Changing a nanobody against a Sphingobium antitoxin domain

The target is an antitoxin VbhA domain-containing protein from Sphingobium, possibly just one domain of it.

Target sequence: MPLSDWELWACAQQVIKQHGAKAPLHLASRIGELATAGDLDGVQTWKAIAERVDQLMDYRAGRPLSKQ

The site is mostly helical. It takes in the target's N-terminal loop (M1 to L3), helical residues from W6 to H19, and H26, R30, T45, W46 and I49 farther along the chain.

The binder is a 120-residue nanobody with three variable loops, CDR1, CDR2 and CDR3. Its starting sequence is: QVQLQESGGGLVQPGGSLRLSCAASGSVDGIINMGWYRQAPGKQREQVATISSEGITNYADSVKGRFTISRDNAKNTVYLQMNSLKPEDTAVYYCNALVLSPSGYFYSSWGQGTQVTVSS

Co-folded model of the target and the binder:
């Protein structure tokens, strides 16, 4: 089953927890491995995680959060 | 592998309360998210509530304000407190865990489900 939006945010937070400032490098490496293996569903999933990681890291850089 | 055991289901009158429990065992270090799903007869399975390893909770609009998810990290157990129950809450409730394996893949483990019936 594809990951829900709630699950994708949980994955993004875990990636940042594990890799810190190196999260973008980890994501690029993981996506590259999946693409080389021909796992297109895996590539799509990890790109969705990467988008959420980018948003969370923009927040840490002081960009204001969106209003509710 | 992660194994999930639900408990706490049953028959209750409208307006009543139930508390579901889901205990995780096995390779629990990789759990990043746990939650409850439900499936009523003739319907697709839907997300009800989730809680991340960081404690972030999410709720379906249909249960917001009535249901509360919580976690006991020491016991690897998640609870769903269900208040103000309605007949439309009648379903089989499934516990789910989202797990990140040591090899870097995500997978889900599911419990066998526990029946909740809300009827007068």
């Amino acid at each position: 089953m594809p990951l829900s939006d709630w699950e994708l945010w949980a994955c993004a937070q875990q990636v940042i927890k594990q890799h810190g400032a190196k999260a973008p490098l980890h994501l690029a490496s993981r996506i590259g491995e999946l693409a080389t293996a021909g796992d297109l569903d895996g590539v799509q999933t990890w790109k969705a995680i990467a988008e959420r990681v980018d948003q969370l890291m923009d927040y840490r850089a002081g960009r204001p959060l969106s209003k509710q | 592998q992660v194994q999930l055991q639900e408990s706490g289901g049953g028959l209750v009158q409208p307006g009543g309360s139930l508390r579901l429990s889901c205990a995780a065992s096995g390779s629990v270090d990789g759990i990043i998210n746990m939650g409850w799903y439900r499936q009523a007869p003739g319907k697709q399975r839907e997300q009800v509530a989730t809680i991340s390893s960081e404690g972030i909770t999410n709720y379906a609009d249909s249960v917001k304000g009535r249901f509360t998810i919580s976690r006991d990290n020491a016991k690897n157990t998640v609870y769903l407190q269900m208040n103000s129950l309605k007949p439309e809450d009648t379903a089989v409730y499934y516990c789910n865990a989202l797990v990140l394996s040591p090899s870097g893949y995500f997978y889900s483990s599911w419990g066998q489900g526990t029946q909740v019936t809300v009827s007068s």

Numbering runs sequentially along each chain and follows no antibody scheme. All structures and outcomes here come from computational prediction, and none is measured. A script makes each design by changing the parent sequence, meaning the best one so far. At the outset, the prediction cannot place the nanobody on the target with confidence.

Design 1 makes the change N58D in CDR2. In silico, it should lower affinity for the target. A neutral amide becomes a negatively charged group of similar size, but neither version has a dependable placement, so contacts cannot explain the loss. The starting sequence remains the parent.

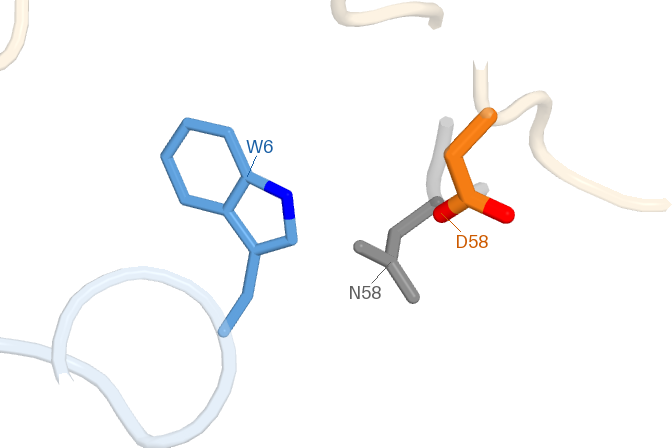
N58D near target W6, with the old side chain in gray, the new one in orange and the target in blue. Each close-up shows one of several predicted models, with close polar atoms joined by dashes; the discussion ignores those that don't recur across predictions.

Design 2 makes P102W in CDR3. According to the prediction, this variant binds worse than the parent sequence. Tryptophan removes proline's restraint on the backbone and adds a large ring. With the binding geometry still uncertain, there is no telling which effect matters, and the change is dropped.

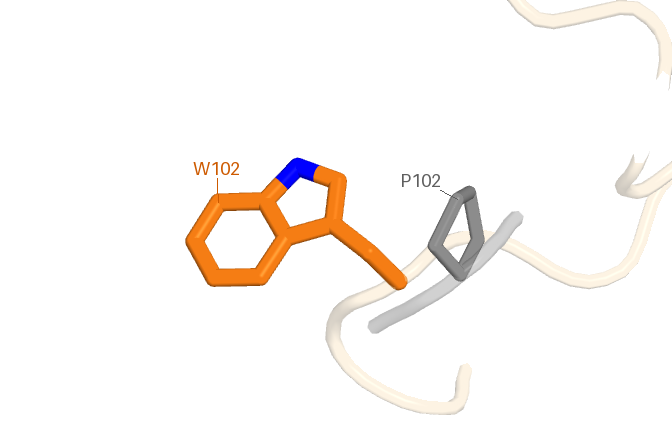
P102W, with no target residue close enough to be drawn.

Design 3 makes S108R, also in CDR3. Relative to the parent sequence, it leaves the predicted association about the same. A long, positive side chain replaces a small polar one, but neither can be assigned a partner on the target. The parent is unchanged.

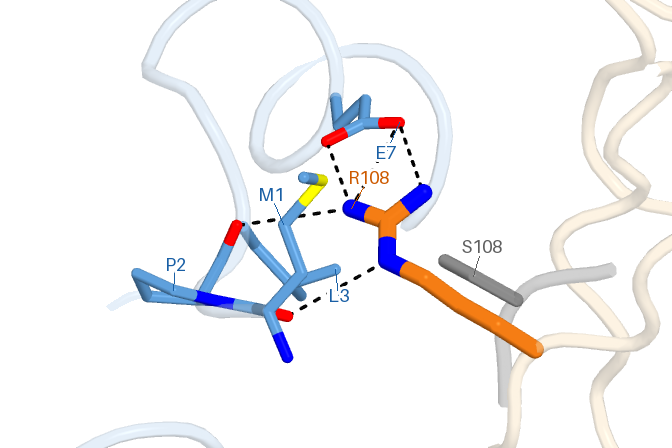
S108R with target M1, P2, L3 and E7.

Design 4 makes I32V in CDR1, which in silico should not appreciably alter affinity. This variant can be placed on the target, with its valine against the target's A10, C11 and Q14. A compact hydrophobic residue is a reasonable match for alanine and cysteine, but the clearer picture brings no clear gain, and I32 stays.

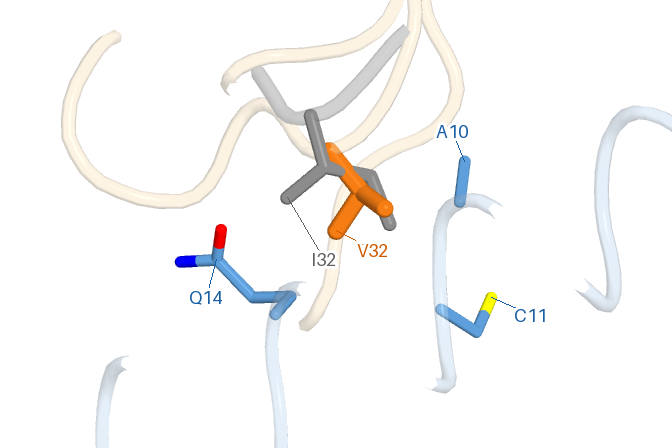
I32V with target A10, C11 and Q14.

Design 5 combines S52F and E54L in CDR2 with S101T and P102W in CDR3. The prediction has it binding better than the parent sequence. Where the parent had no settled position, F52 now rests against the target's W6 and E7, and L54 against its W9. T101 only grazes the target's Q18. W102 lies against the target's Q18 and H19, hydrogen bonds to the backbone of Q18, and uses its own backbone to hydrogen bond to H19.

Plausibly, the hydrophobic CDR2 residues cover the target's tryptophans better than serine and glutamate could, while W102 holds the other end of that helical stretch. No single change can take the credit, and P102W alone was unfavorable. All four are carried forward in the new parent sequence.

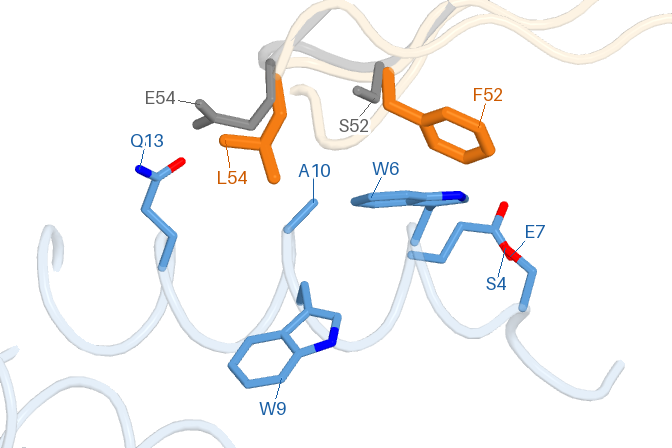
E54L and S52F, with the old binder laid onto the new pose, beside target S4, W6, E7, W9, A10 and Q13.

Design 6 tries S108R in this new background. Relative to the parent sequence, it strengthens the predicted association. S108 had no consistent contact with the target, whereas arginine reaches the target's E7 and forms a salt bridge. Elsewhere, the binder's F52 gains contact with target A10, and its L98 with target L3. The same change made little difference in design 3, which suggests that the charge pair helps only once the rest of the interface holds it in position. R108 is kept.

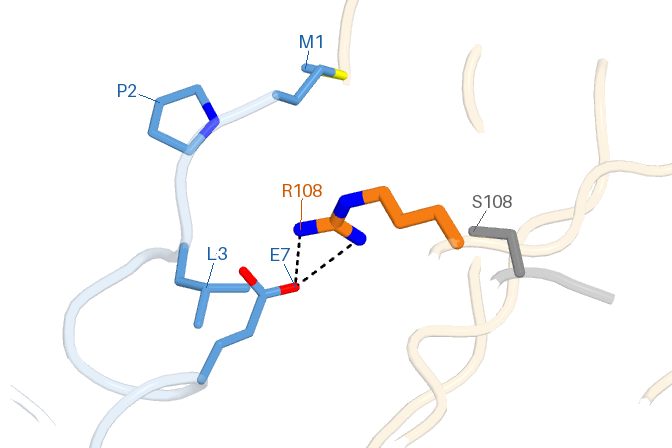
S108R beside target M1, P2, L3 and E7.

Design 7 changes all three loops, with I32L, F52L, I56F and S103E. In silico, the set should lower affinity. L32 still meets the target's C11 and Q14 but loses A10, and L52 keeps the target's W6 but loses E7 and A10. F56 sits against target W6 as isoleucine did, and E103, like serine, only skims the target's H26 and R30. Thinner packing around target A10 is a likely cause, though the changes are not tested separately. None is kept.

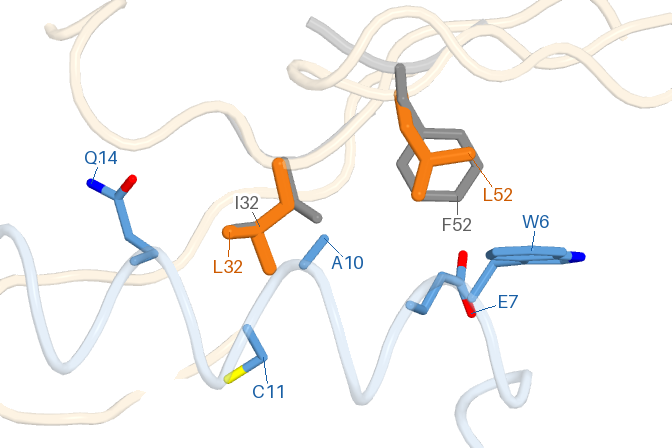
I32L and F52L with target W6, E7, A10, C11 and Q14.

Design 8 makes L100H in CDR3. According to the prediction, it binds far worse than the parent sequence. The leucine nestles against the target's Q14 and W46, and its backbone hydrogen bonds to target Q18. With histidine there, the nanobody can no longer be reliably placed. This spot probably needs a nonpolar side chain of leucine's shape, for which a flat, polar ring is a poor substitute. L100 stays.

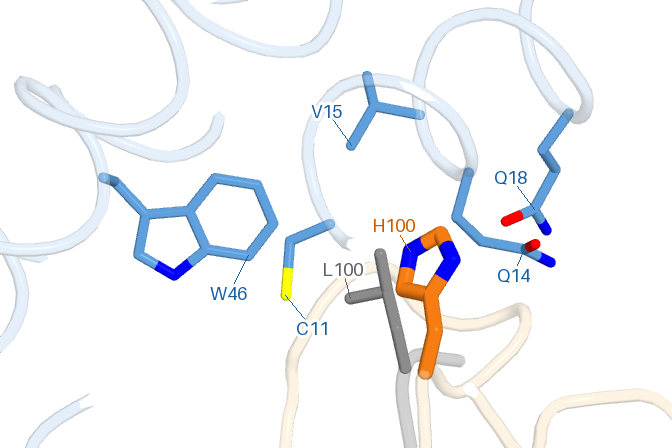
L100H with target C11, Q14, V15, Q18 and W46.

Design 9 combines G30Q in CDR1, I56V in CDR2, and L98Y and W102S in CDR3. Together they greatly weaken the predicted association. In the parent, G30 brushes target Q14, I56 leans on target W6, L98 meets target L3 and E7, and W102 engages target Q18 and H19. The variant has no trustworthy binding geometry. Serine cannot supply tryptophan's broad surface, and tyrosine may crowd the space at position 98, but any of the four could contribute. The parent stands.

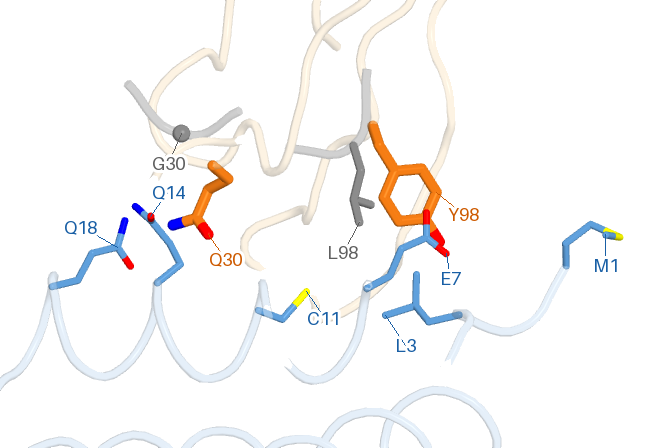
L98Y and G30Q with target M1, L3, E7, C11, Q14 and Q18.

Design 10 makes F106L in CDR3. In silico, it should raise affinity by a large margin. Phenylalanine contacts the target's L3, T45 and W46, while leucine settles against its C11. Touching less of the target does not by itself explain such a gain. One possibility is that the rigid ring is too bulky here, and the smaller, still hydrophobic leucine lets the loop seat more comfortably. L106 joins the parent sequence.

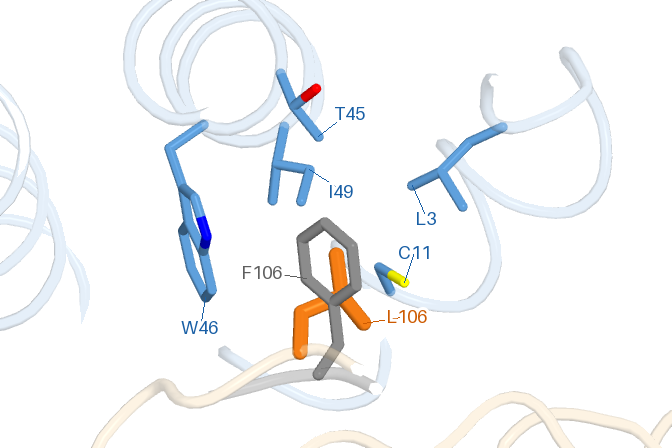
F106L with target L3, C11, T45, W46 and I49.

Design 11 makes L98M in CDR3, and the variant is predicted to bind far worse than the parent sequence. Leucine lies against both L3 and E7 of the target, but methionine keeps only L3. A new contact between the binder's L54 and target Q13 does not make up the difference. Both side chains are hydrophobic and similar in size, so the loss probably reflects shape, with branched leucine fitting beside target E7 better than unbranched methionine. L98 stays.

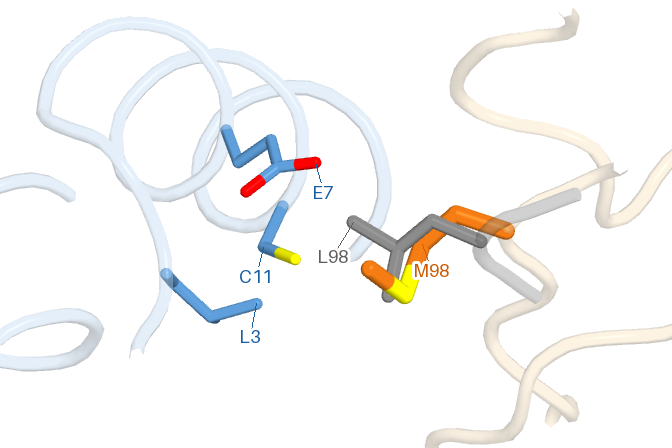
L98M with target L3, E7 and C11.

Design 12 makes D29S in CDR1. Relative to the parent sequence, the modelled association is essentially unaltered. Aspartate makes only glancing contact with the target's Q14, and the serine variant forms a hydrogen bond to it through the binder's backbone. Such a bond may gain little if it merely replaces one to water. The change is not kept.

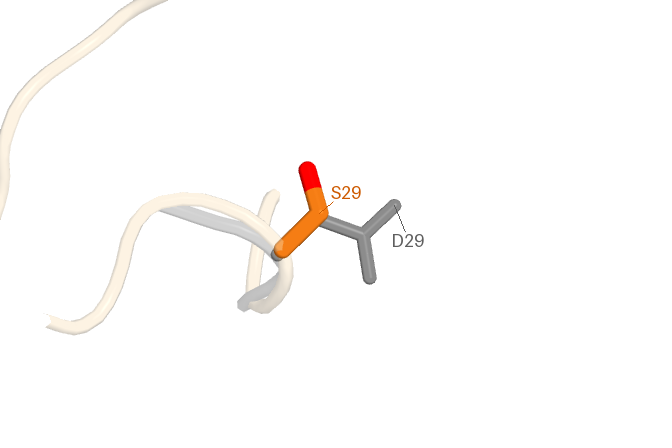
D29S, with no target residue near enough to be drawn.

Design 13 makes S103R in CDR3. In silico, it should leave affinity about where it is. Serine and arginine alike scarcely reach the target's H26 and R30. A positive charge near target R30 might seem costly, but this position appears peripheral enough for the side chain to turn toward solvent. The parent keeps S103.

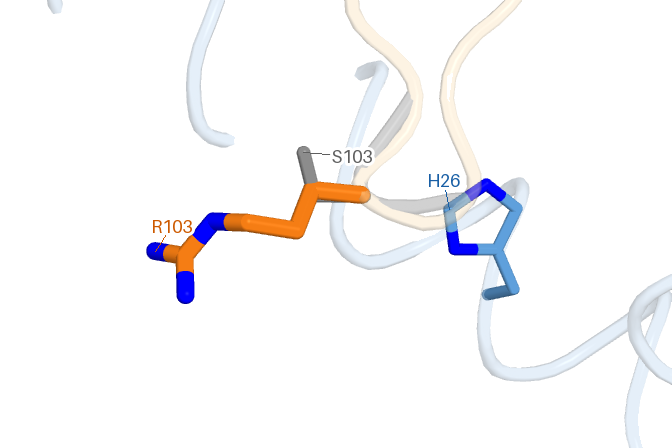
S103R with target H26.

Design 14 makes R108Y in CDR3. According to the prediction, it binds worse than the parent sequence. Tyrosine still reaches the target's E7, but offers a neutral hydrogen bond in place of the salt bridge. Together with design 6, this suggests that the position benefits from positive charge as well as reach. R108 stays.

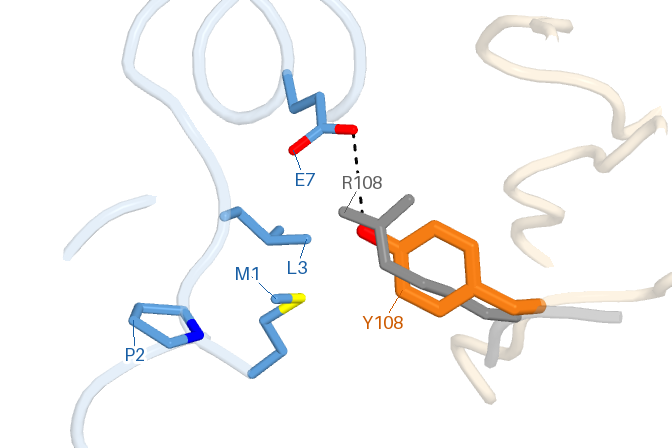
R108Y with target M1, P2, L3 and E7.

Design 15 makes I56L in CDR2, which does not noticeably shift the predicted association. Both isomers lie against the target's W6, whose broad ring seems indifferent to where the side chain branches. The parent keeps I56.

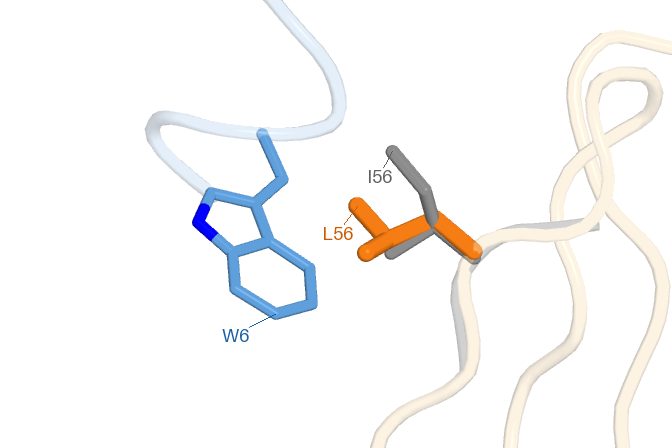
I56L with target W6.

Design 16 combines D29I, I32V, I56L and L98I across the three loops. In silico, they should lower affinity. The first three preserve their contacts: I29 grazes target Q14, V32 meets target A10, C11 and Q14, and L56 rests on target W6. I98 keeps the target's E7 but loses its L3. Elsewhere, the binder's N33 loses a hydrogen bond to target E7 and its L100 loses contact with target C11, although R108 gains a hydrogen bond to the backbone of target P2. Given design 11, L98I is the natural suspect, but it is not isolated here. The set is dropped.

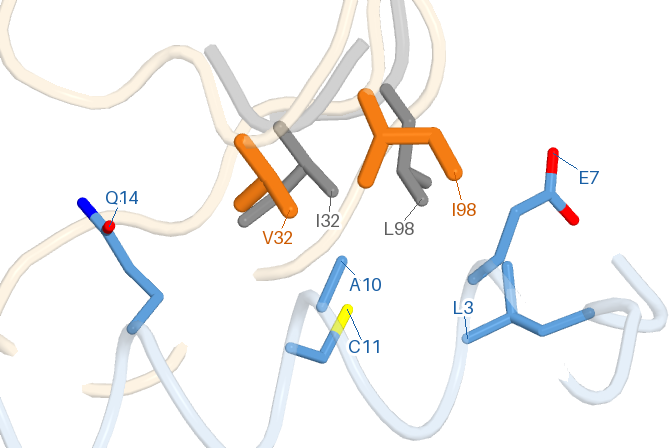
I32V and L98I with target L3, E7, A10, C11 and Q14.

Design 17 makes Y105K in CDR3. The prediction has it binding about as well as the parent sequence. Either residue makes only marginal contact with the target's R30, which probably explains why exchanging an aromatic ring for a charged chain matters so little. Y105 stays.

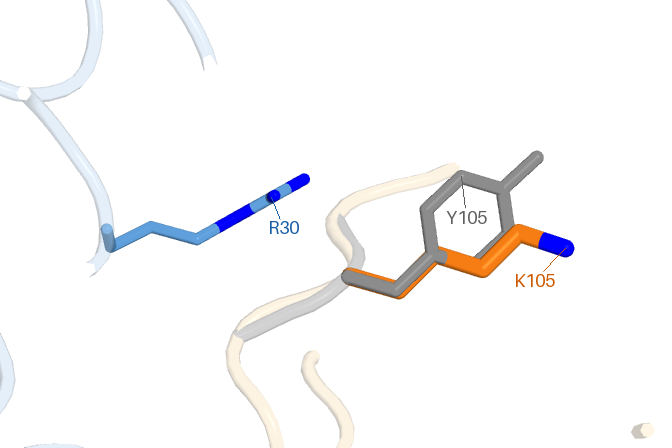
Y105K with target R30.

Design 18 combines D29E in CDR1 with L98I, Y105R and R108I in CDR3. Relative to the parent sequence, they sharply weaken the predicted association, and the nanobody's placement becomes uncertain. In the parent, D29 and Y105 only brush the target's Q14 and R30, respectively, whereas L98 contacts target L3 and E7, and R108 pairs with that same glutamate. Isoleucine cannot form a salt bridge, so disruption around target E7 is a reasonable guess, although the individual effects cannot be separated. These changes are discarded.

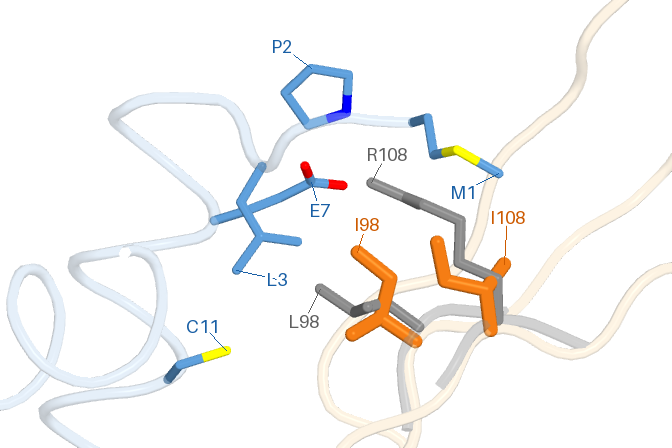
L98I and R108I, with the variant laid onto the earlier design's pose, beside target M1, P2, L3, E7 and C11.

The best sequence overall is design 10, which carries S52F, E54L, S101T, P102W, F106L and S108R. It is predicted to bind far better than the start, and its interface is modelled with confidence.

Final sequence: QVQLQESGGGLVQPGGSLRLSCAASGSVDGIINMGWYRQAPGKQREQVATIFSLGITNYADSVKGRFTISRDNAKNTVYLQMNSLKPEDTAVYYCNALVLTWSGYLYRSWGQGTQVTVSS

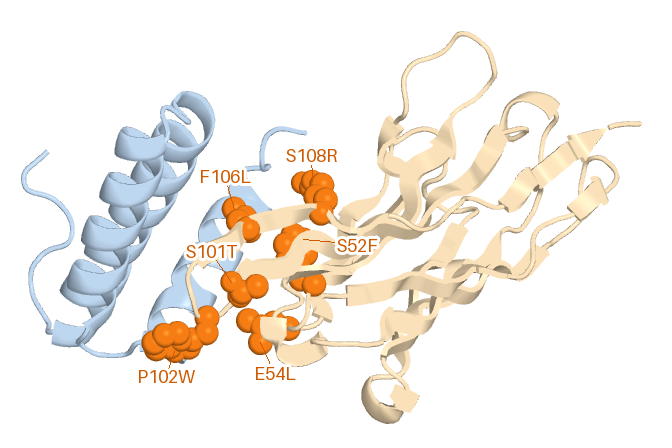
The whole final complex, with the target in pale blue, the binder in pale orange and the side chains that differ from the start as orange spheres.

For this target, the predictions favor well-fitted hydrophobic side chains along the helix, supported by polar contacts. The binder's F52 and I56 cover target W6, and its I32 covers target A10, C11 and Q14. Leucine is the preferred residue among those tried at three CDR3 positions: 98 against target L3 and E7, 100 against target C11, Q14 and W46, and 106 against target C11. The target's E7 takes a salt bridge from a long, positive side chain, the binder's R108, and a hydrogen bond from the binder's N33. At the other end, the binder's large aromatic W102 engages target Q18 and H19, though its own contribution is not isolated in this interface, and the backbone of G104 hydrogen bonds to target R30.

The predictions argue against methionine at binder position 98, histidine at 100, phenylalanine at 106 and loss of the charge at 108. Positions 29, 103 and 105 tolerate the single changes tried without benefiting, and 56 accepts leucine as readily as isoleucine. At positions 98 and 106, hydrophobicity alone appears insufficient, and the side chain also needs the size and shape to fit.